# Side-chain swaps in a nanobody against a bacterial DUF86 protein

A lysine on the target, a bacterial DUF86 domain-containing protein, lies against the starting nanobody's CDR3 loop, meeting both side chains and backbone. All structures and outcomes here are computed, not measured.

Target: MKPSERDAAHLWDMLDTARRAQELAAGVSYDALMADIRTRYALERALEIIGEAARRVSPTLRAKHPEIPWKGILGFRNVLAHEYGEIDYRRLHTIATEKIPALISALQQILGEQPAT

Starting nanobody: QVQLVESGGGLVQAGGSLRLSCAASGRIDSSYVMGWFRQAPGKERESVAAINLGGGAAHYADSVKGRFTISRDNSKNTVYLQMNSLKPEDTAVYYCAAMRLRTLFSPNPIDYWGQGTQVTVSS

Predicted starting complex, target first:
């Protein structure tokens, strides 16, 4: 498999998972999120999967797209963790409800620029 | 500094159409994603559509796919939301928003919000 085809597969995994995170968080208030342990864990796992897929994207492609905060995505859990390792669910809620759509559109743009697999 | 000004809201009958505009002033460039959010009374604000200003790739909420189209006009620094086949459930204040992806993990909210424009869909 060519490196560009491998990168496209990993970018697609990021995109698919970001779409699922958006669906999970759609219309969910912060209070509702804190009352729903299943949704909290699903959102945490979704962002971890995005980070795992991002780690497999080549350094060359990551360098071409400095607009994406690769360091934060790769270390997602460390970025959102409180001092004692608990996830900051307020920040998770803001990312999932407000900022994920921007990531989705950016990934769609990058995938539209890649050669066909 | 960026300011976002929405226009085009109003009252329309179910099945009708409206076109929202969001004019951006200040320094906005291809590193931004712009989009629309909406908030109905008693509901949480939700994403409606987003567009990458660099290449025009768009994303839509499932509830509006096939009915709404987001687009941009680079010469006017303006983003549009064409809303067709409107339903009473689409009644909300619609907000334009803009952000750079570098702020994804910032503790701050989305970089810029508009003031909102009311859309009311009567049955």

Numbering is sequential along each chain. The lysine is target K99. Nearby, binder F105 sits among mostly nonpolar target residues, while CDR2 follows the target helix from P101 to Q109. Each round applies swaps to the running best, initially the starting nanobody.

## Round 1: L101W+I110H

Carrying L101W+I110H, the binder is predicted to attach much less firmly. Binder L101 packs against target E67, A102, L103 and A106, and binder I110 against target E98. The variant has no reliable pose, so crowding by the larger tryptophan is only one possible cause.

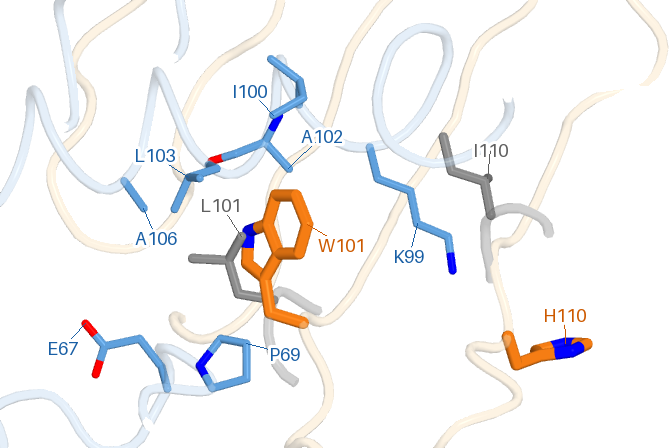
L101W+I110H overlaid on the earlier pose, with old side chains gray, new ones orange, and target residues including E67, A102 and L103 blue. Dashes in these pictures mark polar contacts in a single prediction; the description keeps to bonds found in a majority of the models.

## Round 2: A57P+T103G

Set against the running best, A57P+T103G is far inferior in predicted binding. Binder A57 and T103 form backbone hydrogen bonds to target Q109 and K99, respectively. Proline lacks an amide hydrogen and glycine loosens a loop, either of which might explain why the variant cannot be placed with confidence.

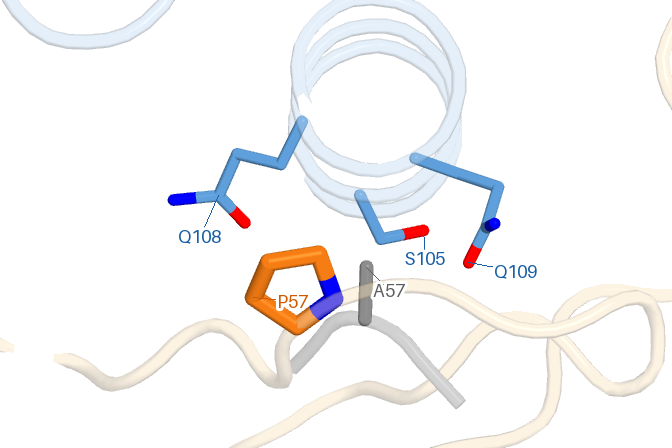
A57P overlaid on the earlier pose, beside target S105, Q108 and Q109.

## Round 3: M99L+S106A

M99L+S106A is evaluated for its effect on binding, and the prediction is favorable. Binder M99 packs against target K99 and A102, whereas leucine only grazes them and E98. Binder residue 106 gives up its backbone hydrogen bond to target K99 and brushes target R91.

Elsewhere, binder S47 gains packing against target P101, binder N52 gains a backbone hydrogen bond to target S105, and binder E44 shifts from target G27 to H93. Binder L101 loses target A102, and binder T103 its bond to target K99. A resettled interface may explain the gain better than the swapped side chains' own contacts. Both swaps are carried forward.

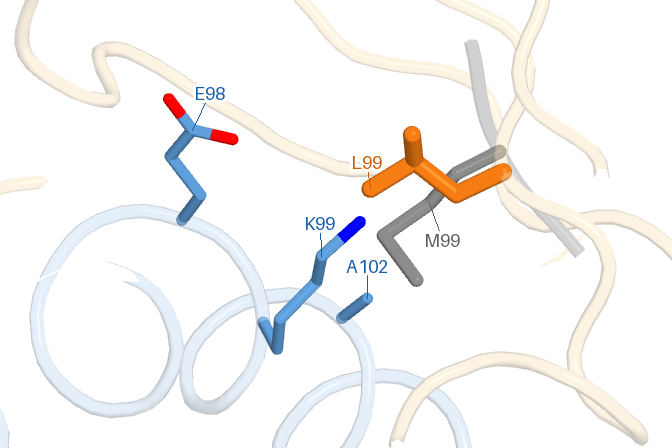
M99L beside target E98, K99 and A102.

## Round 4: L99I+P109E

Predicted affinity for L99I+P109E goes down sharply. Binder L99 and P109 both lie lightly against target K99, and the variant's placement is uncertain. Such slight contacts do not explain the loss, although removing proline could alter the shape of CDR3.

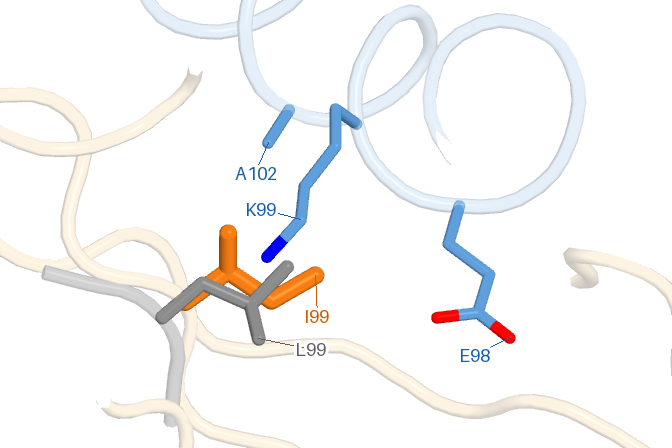
L99I with target E98, K99 and A102.

## Round 5: F105H+P107W

The F105H+P107W mutant is expected to bind far less avidly than the running best. Binder F105 nestles among target P69, I73, F76, I95, K99 and L103, while binder P107 skims target R91. No dependable pose emerges. Histidine may be too polar for this pocket, though the bulky tryptophan could also contribute.

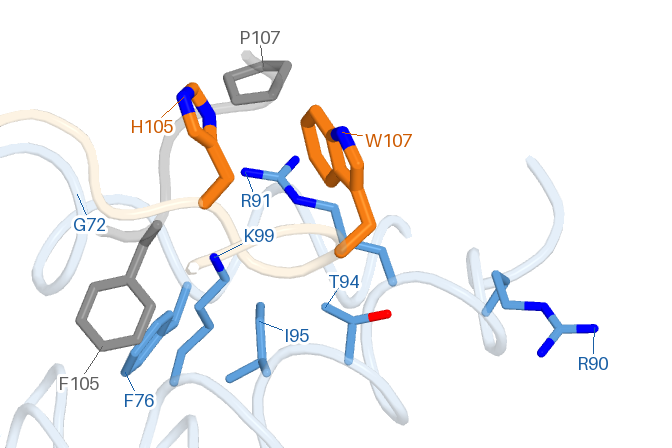
F105H+P107W overlaid on the earlier pose, near target F76, R91 and I95.

## Round 6: A58M+P107K

As a result of A58M+P107K, much predicted affinity is lost. Beforehand, binder A58 rests on target P115 and binder P107 just reaches target R91; afterward, the binding mode is unresolved. Lysine may be unwelcome because it removes a backbone restraint and brings positive charge near that arginine.

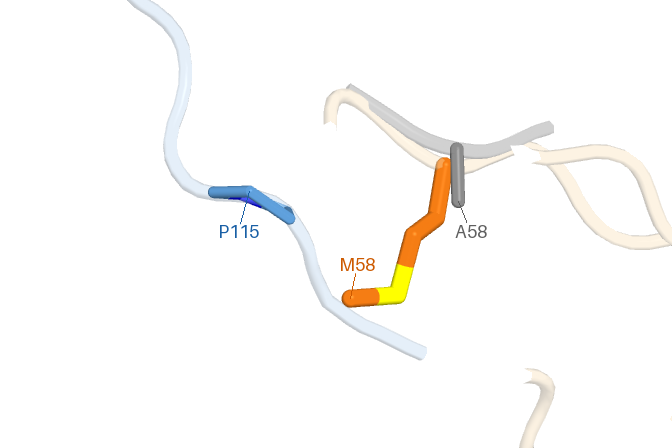
A58M beside target P115.

## Round 7: A57Y+F105A

Carrying A57Y+F105A, the binder is expected to attach much less firmly. Binder A57 lies close against target Q108 and Q109, with backbone hydrogen bonds to target S105 and Q109. The variant yields no trustworthy pose. Tyrosine may disturb this close fit, while alanine probably cannot fill the pocket that holds binder F105.

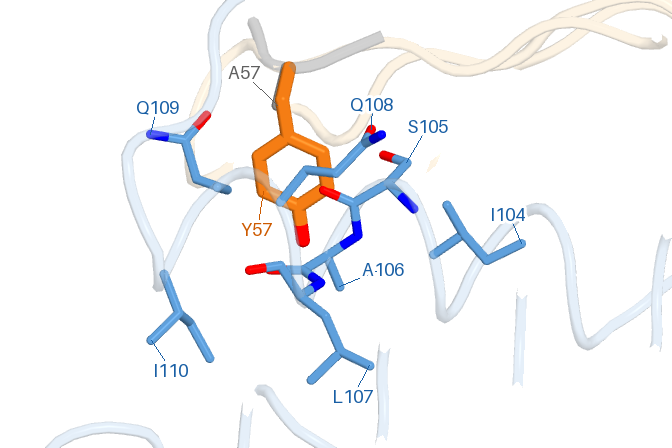
A57Y overlaid on the earlier pose, near target S105, Q108 and Q109.

## Round 8: L104I+P109N

Compared with the running best, L104I+P109N shows greatly inferior computed binding. Binder L104 packs against target K99, A102 and L103, and binder P109 grazes the same lysine. The new contacts cannot be assigned. Branching nearer the backbone may spoil the fit, or the loop may depend on its proline, which round 4 also removes.

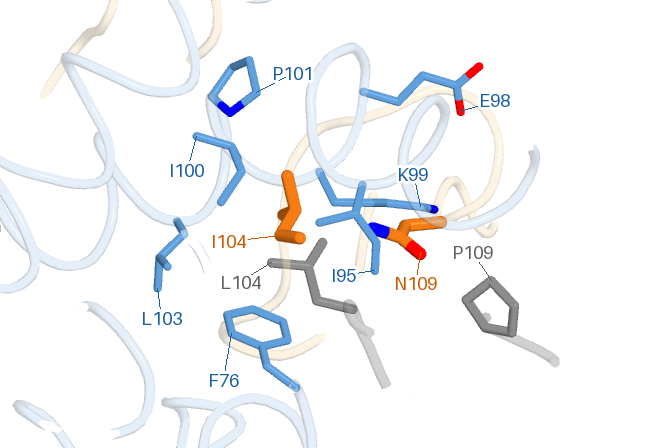
L104I+P109N overlaid on the earlier pose, near target E98, K99 and L103.

## Round 9: L104M+F105D

For L104M+F105D, the predicted effect on binding is strongly unfavorable. The binder adopts a different pose, in which its residue 104 leaves target K99, A102 and L103 for target R45, A46 and I49. Binder D105 finds no lasting partner. The cost of burying a carboxylate in the phenylalanine's nonpolar pocket plausibly drives the move.

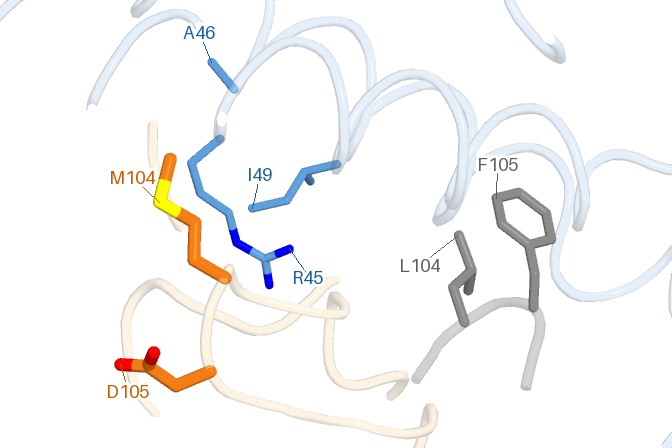
L104M+F105D near target R45, A46 and I49, with the old binder overlaid on the new pose.

## Round 10: A58T+R100L

Predicted affinity for A58T+R100L goes up. Binder residue 58 trades packing against target P115 for a light touch on target Q108, and binder residue 100 makes no consistent contact before or after. Binder F105 adds target V79 to its neighbors.

Meanwhile, binder E44 leaves target H93, and binder N52 and G55 lose backbone hydrogen bonds to target S105 and Q109, respectively. These contacts do not clearly account for the gain. Both swaps join the running best.

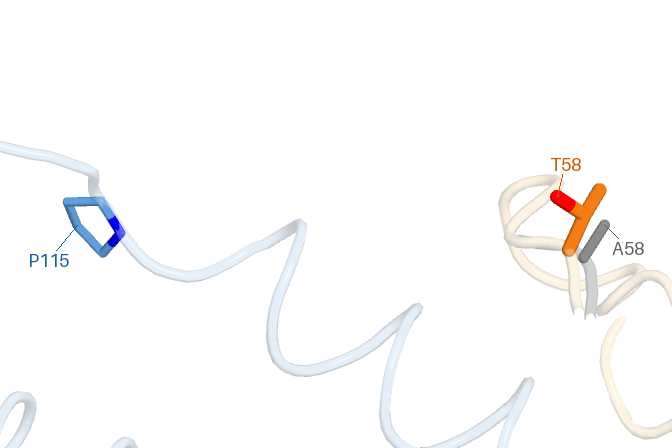
A58T shown with target P115.

## Round 11: A57S+R102S

The A57S+R102S mutant is predicted to bind less avidly than the running best. Binder S57 keeps alanine's contacts and adds hydrogen bonds to target Q109, while binder S102 preserves arginine's backbone pairing with target E67. Binder L101 regains target A102, but binder H59 loses target S105. The added bonds may not repay the cost of shedding water, or arginine's charge may help near the glutamate.

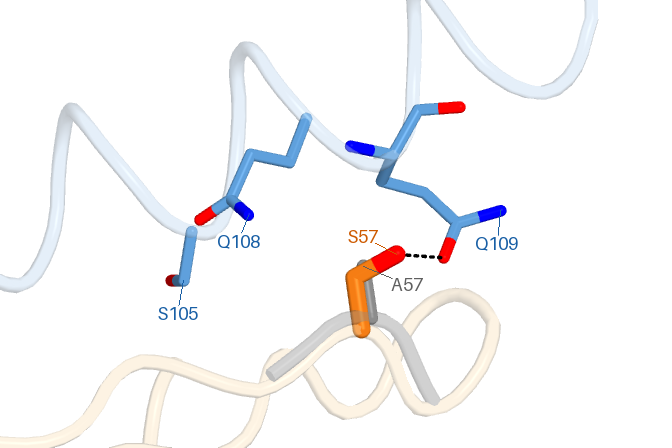
A57S beside target S105, Q108 and Q109.

## Round 12: V33W+H59Y

V33W+H59Y brings a large loss of modelled affinity. Tryptophan extends the reach of binder residue 33 from target A102 to target S105 and A106. Binder Y59 keeps histidine's hydrogen bond to target Q22 but loses packing against target I104 and S105.

Binder G56 also loses its backbone bond to target Q109. The larger rings may displace CDR2, outweighing any relief from binder D62 no longer lying near the like-charged target E23.

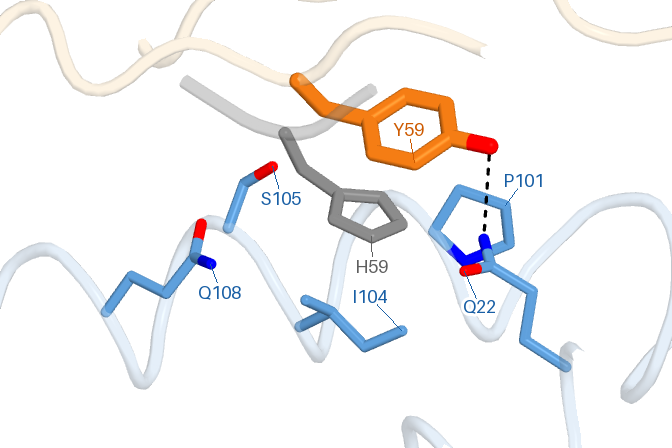
H59Y among target Q22, P101, I104 and S105.

## Round 13: G55E+A57Y

With G55E+A57Y, the binder is predicted to hold the target much less firmly. Where glycine only brushes target Q109, binder E55 packs against it and forms a backbone hydrogen bond. Binder N52 also gains a bond to it, and binder Y57 reaches target G112, Q114 and P115. However, binder residues 56 and 57 both lose their backbone bonds to target Q109, which may matter more than the added contacts.

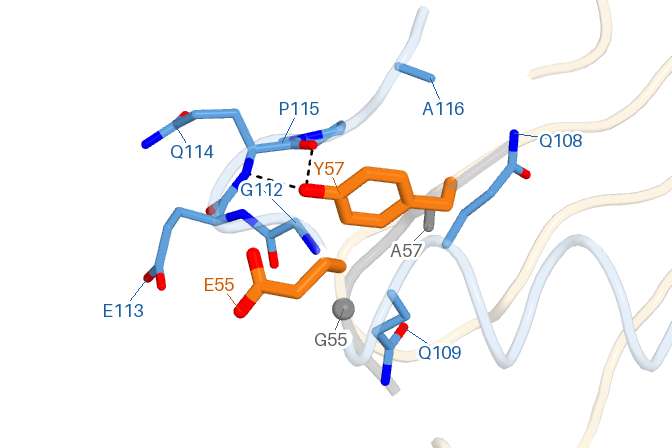
G55E+A57Y near target Q108, Q109, G112, Q114 and P115.

## Round 14: V33T+A106L

Set against the running best, V33T+A106L is far inferior in modelled binding. Binder T33 meets target A102 as valine does, but binder L106 lacks the backbone bond to target R91 that alanine makes in the running best.

Binder L101 and L104 gain packing against target A102 and P69, respectively, while target Q109 loses its packing with binder N52 and its bonds to binder G56 and A57. Loosened anchoring of both loops is a plausible cause.

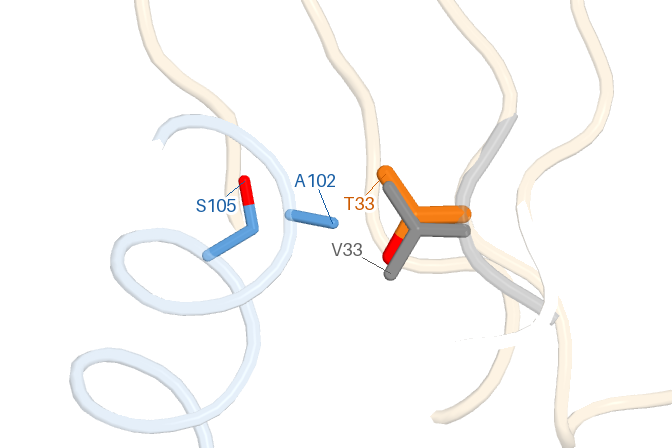
V33T beside target A102 and S105.

## Round 15: N52P+F105A

When N52P+F105A is evaluated for binding, the prediction is highly unfavorable. Binder N52 lies against target S105 and Q109, and binder F105 occupies the nonpolar pocket. No convincing complex results. As in round 7, alanine probably leaves that pocket empty, and proline may also distort CDR2.

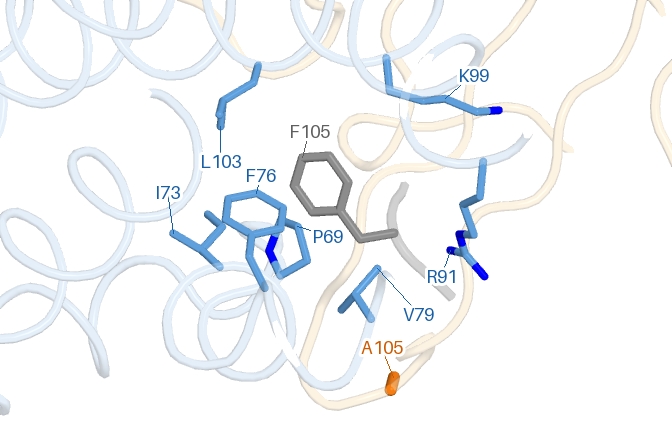
F105A overlaid on the earlier pose, among target P69, I73, F76 and V79.

## Round 16: A50E+T58E

Predicted affinity for A50E+T58E falls steeply. Binder A50 and T58 make glancing contact with target P101 and Q108, respectively, and the variant cannot be positioned reliably. The longer, charged glutamates may lack room or access to water beside this helix.

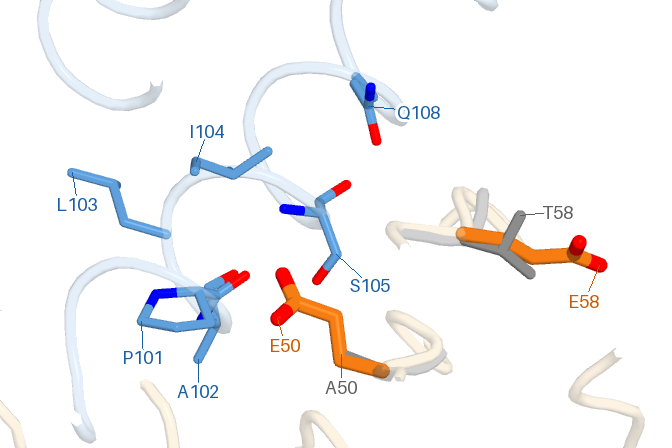
A50E+T58E overlaid on the earlier pose, near target P101, S105 and Q108.

## Round 17: L99D+R102A

The L99D+R102A mutant is expected to bind much less avidly than the running best. Binder L99 grazes target E98, K99 and A102, and binder R102 pairs with target E67 through their backbones. The new pose is uncertain, but both swaps make CDR3 more negative near target glutamates, which may be costly.

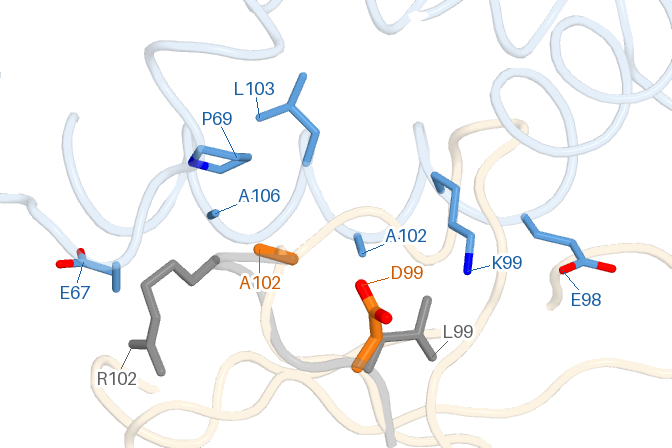
L99D+R102A overlaid on the earlier pose, near target E67, E98 and K99.

## Round 18: R102G+A106P

As a result of R102G+A106P, a great deal of computed affinity is lost. Binder R102 and A106 make backbone bonds to target E67 and R91, respectively, whereas the variant has no well-defined pose. Glycine's flexibility and proline's rigid ring could each disturb the loop that presents binder F105.

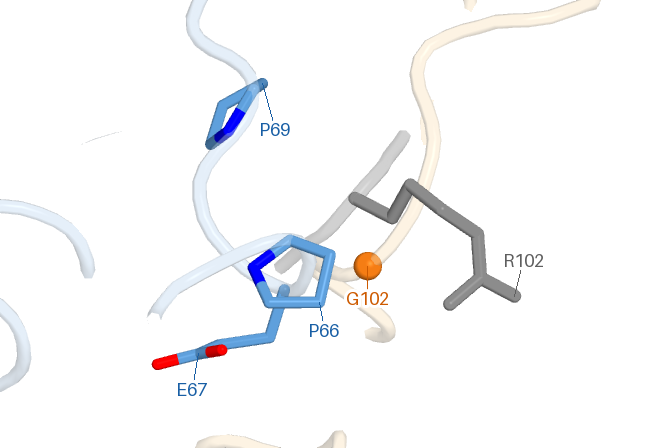
R102G overlaid on the earlier pose, beside target P66, E67 and P69.

## Round 19: V33T+F105L

Carrying V33T+F105L, the binder is predicted to attach far less firmly. Binder V33 rests on target A102 and binder F105 fills its pocket, but their replacements cannot be located with confidence. Leucine may be too small or poorly shaped to replace the ring. Because V33T also accompanies a large loss in round 14, the cause remains open.

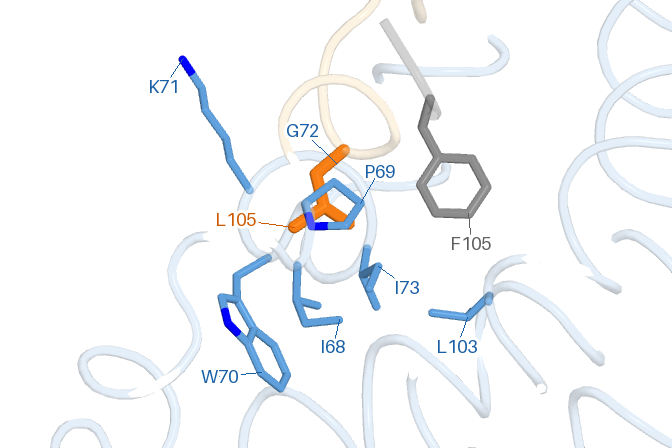
F105L overlaid on the earlier pose, near target P69, I73 and L103.

## The resulting design and its site

The overall best is the round 10 design, A58T+M99L+R100L+S106A. It is predicted to bind far better than the start, and its interface is modelled with confidence.

Final nanobody: QVQLVESGGGLVQAGGSLRLSCAASGRIDSSYVMGWFRQAPGKERESVAAINLGGGATHYADSVKGRFTISRDNSKNTVYLQMNSLKPEDTAVYYCAALLLRTLFAPNPIDYWGQGTQVTVSS

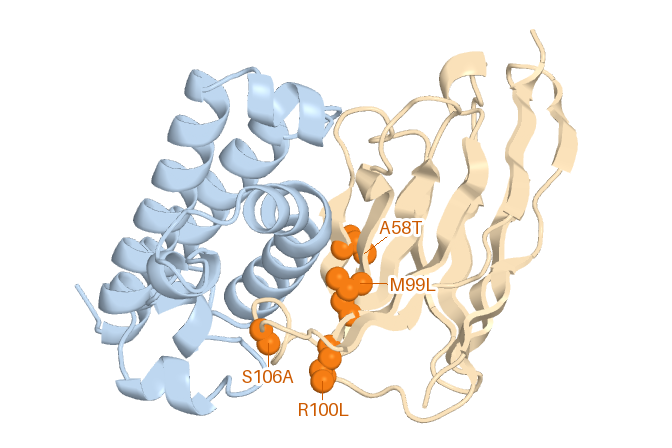
The whole final complex, with the target pale blue, the binder pale orange, and side chains that differ from the start as orange spheres.

Every swap is tested in a pair, so preferences at single positions are inferences. In CDR3, the predictions favor phenylalanine at binder 105 for the pocket lined by target P69, I73, F76, V79, I95, K99 and L103. Leucines at binder 101 and 104 pack alongside, and binder R102 and A106 tie the backbone to target E67 and R91. Binder R45 and D111 form salt bridges with target E98 and K99, respectively, though neither is varied.

Along the target helix, the predictions favor compact binder residues: V33 against target A102, N52 against target S105 and Q109, and G56 and A57 with backbone bonds to target Q109. Histidine at binder 59 combines a hydrogen bond to target Q22 with packing on that helix.

The favored swaps all fall at positions with little side-chain contact in the final design, although other swaps at such positions fare badly. The predictions argue against smaller or polar replacements for binder F105, larger rings at binder 33, 57 and 59, new acidic residues near the interface, and adding or removing loop prolines. Overall, they favor a filled pocket and intact backbone hydrogen bonds over a wider spread of contacts.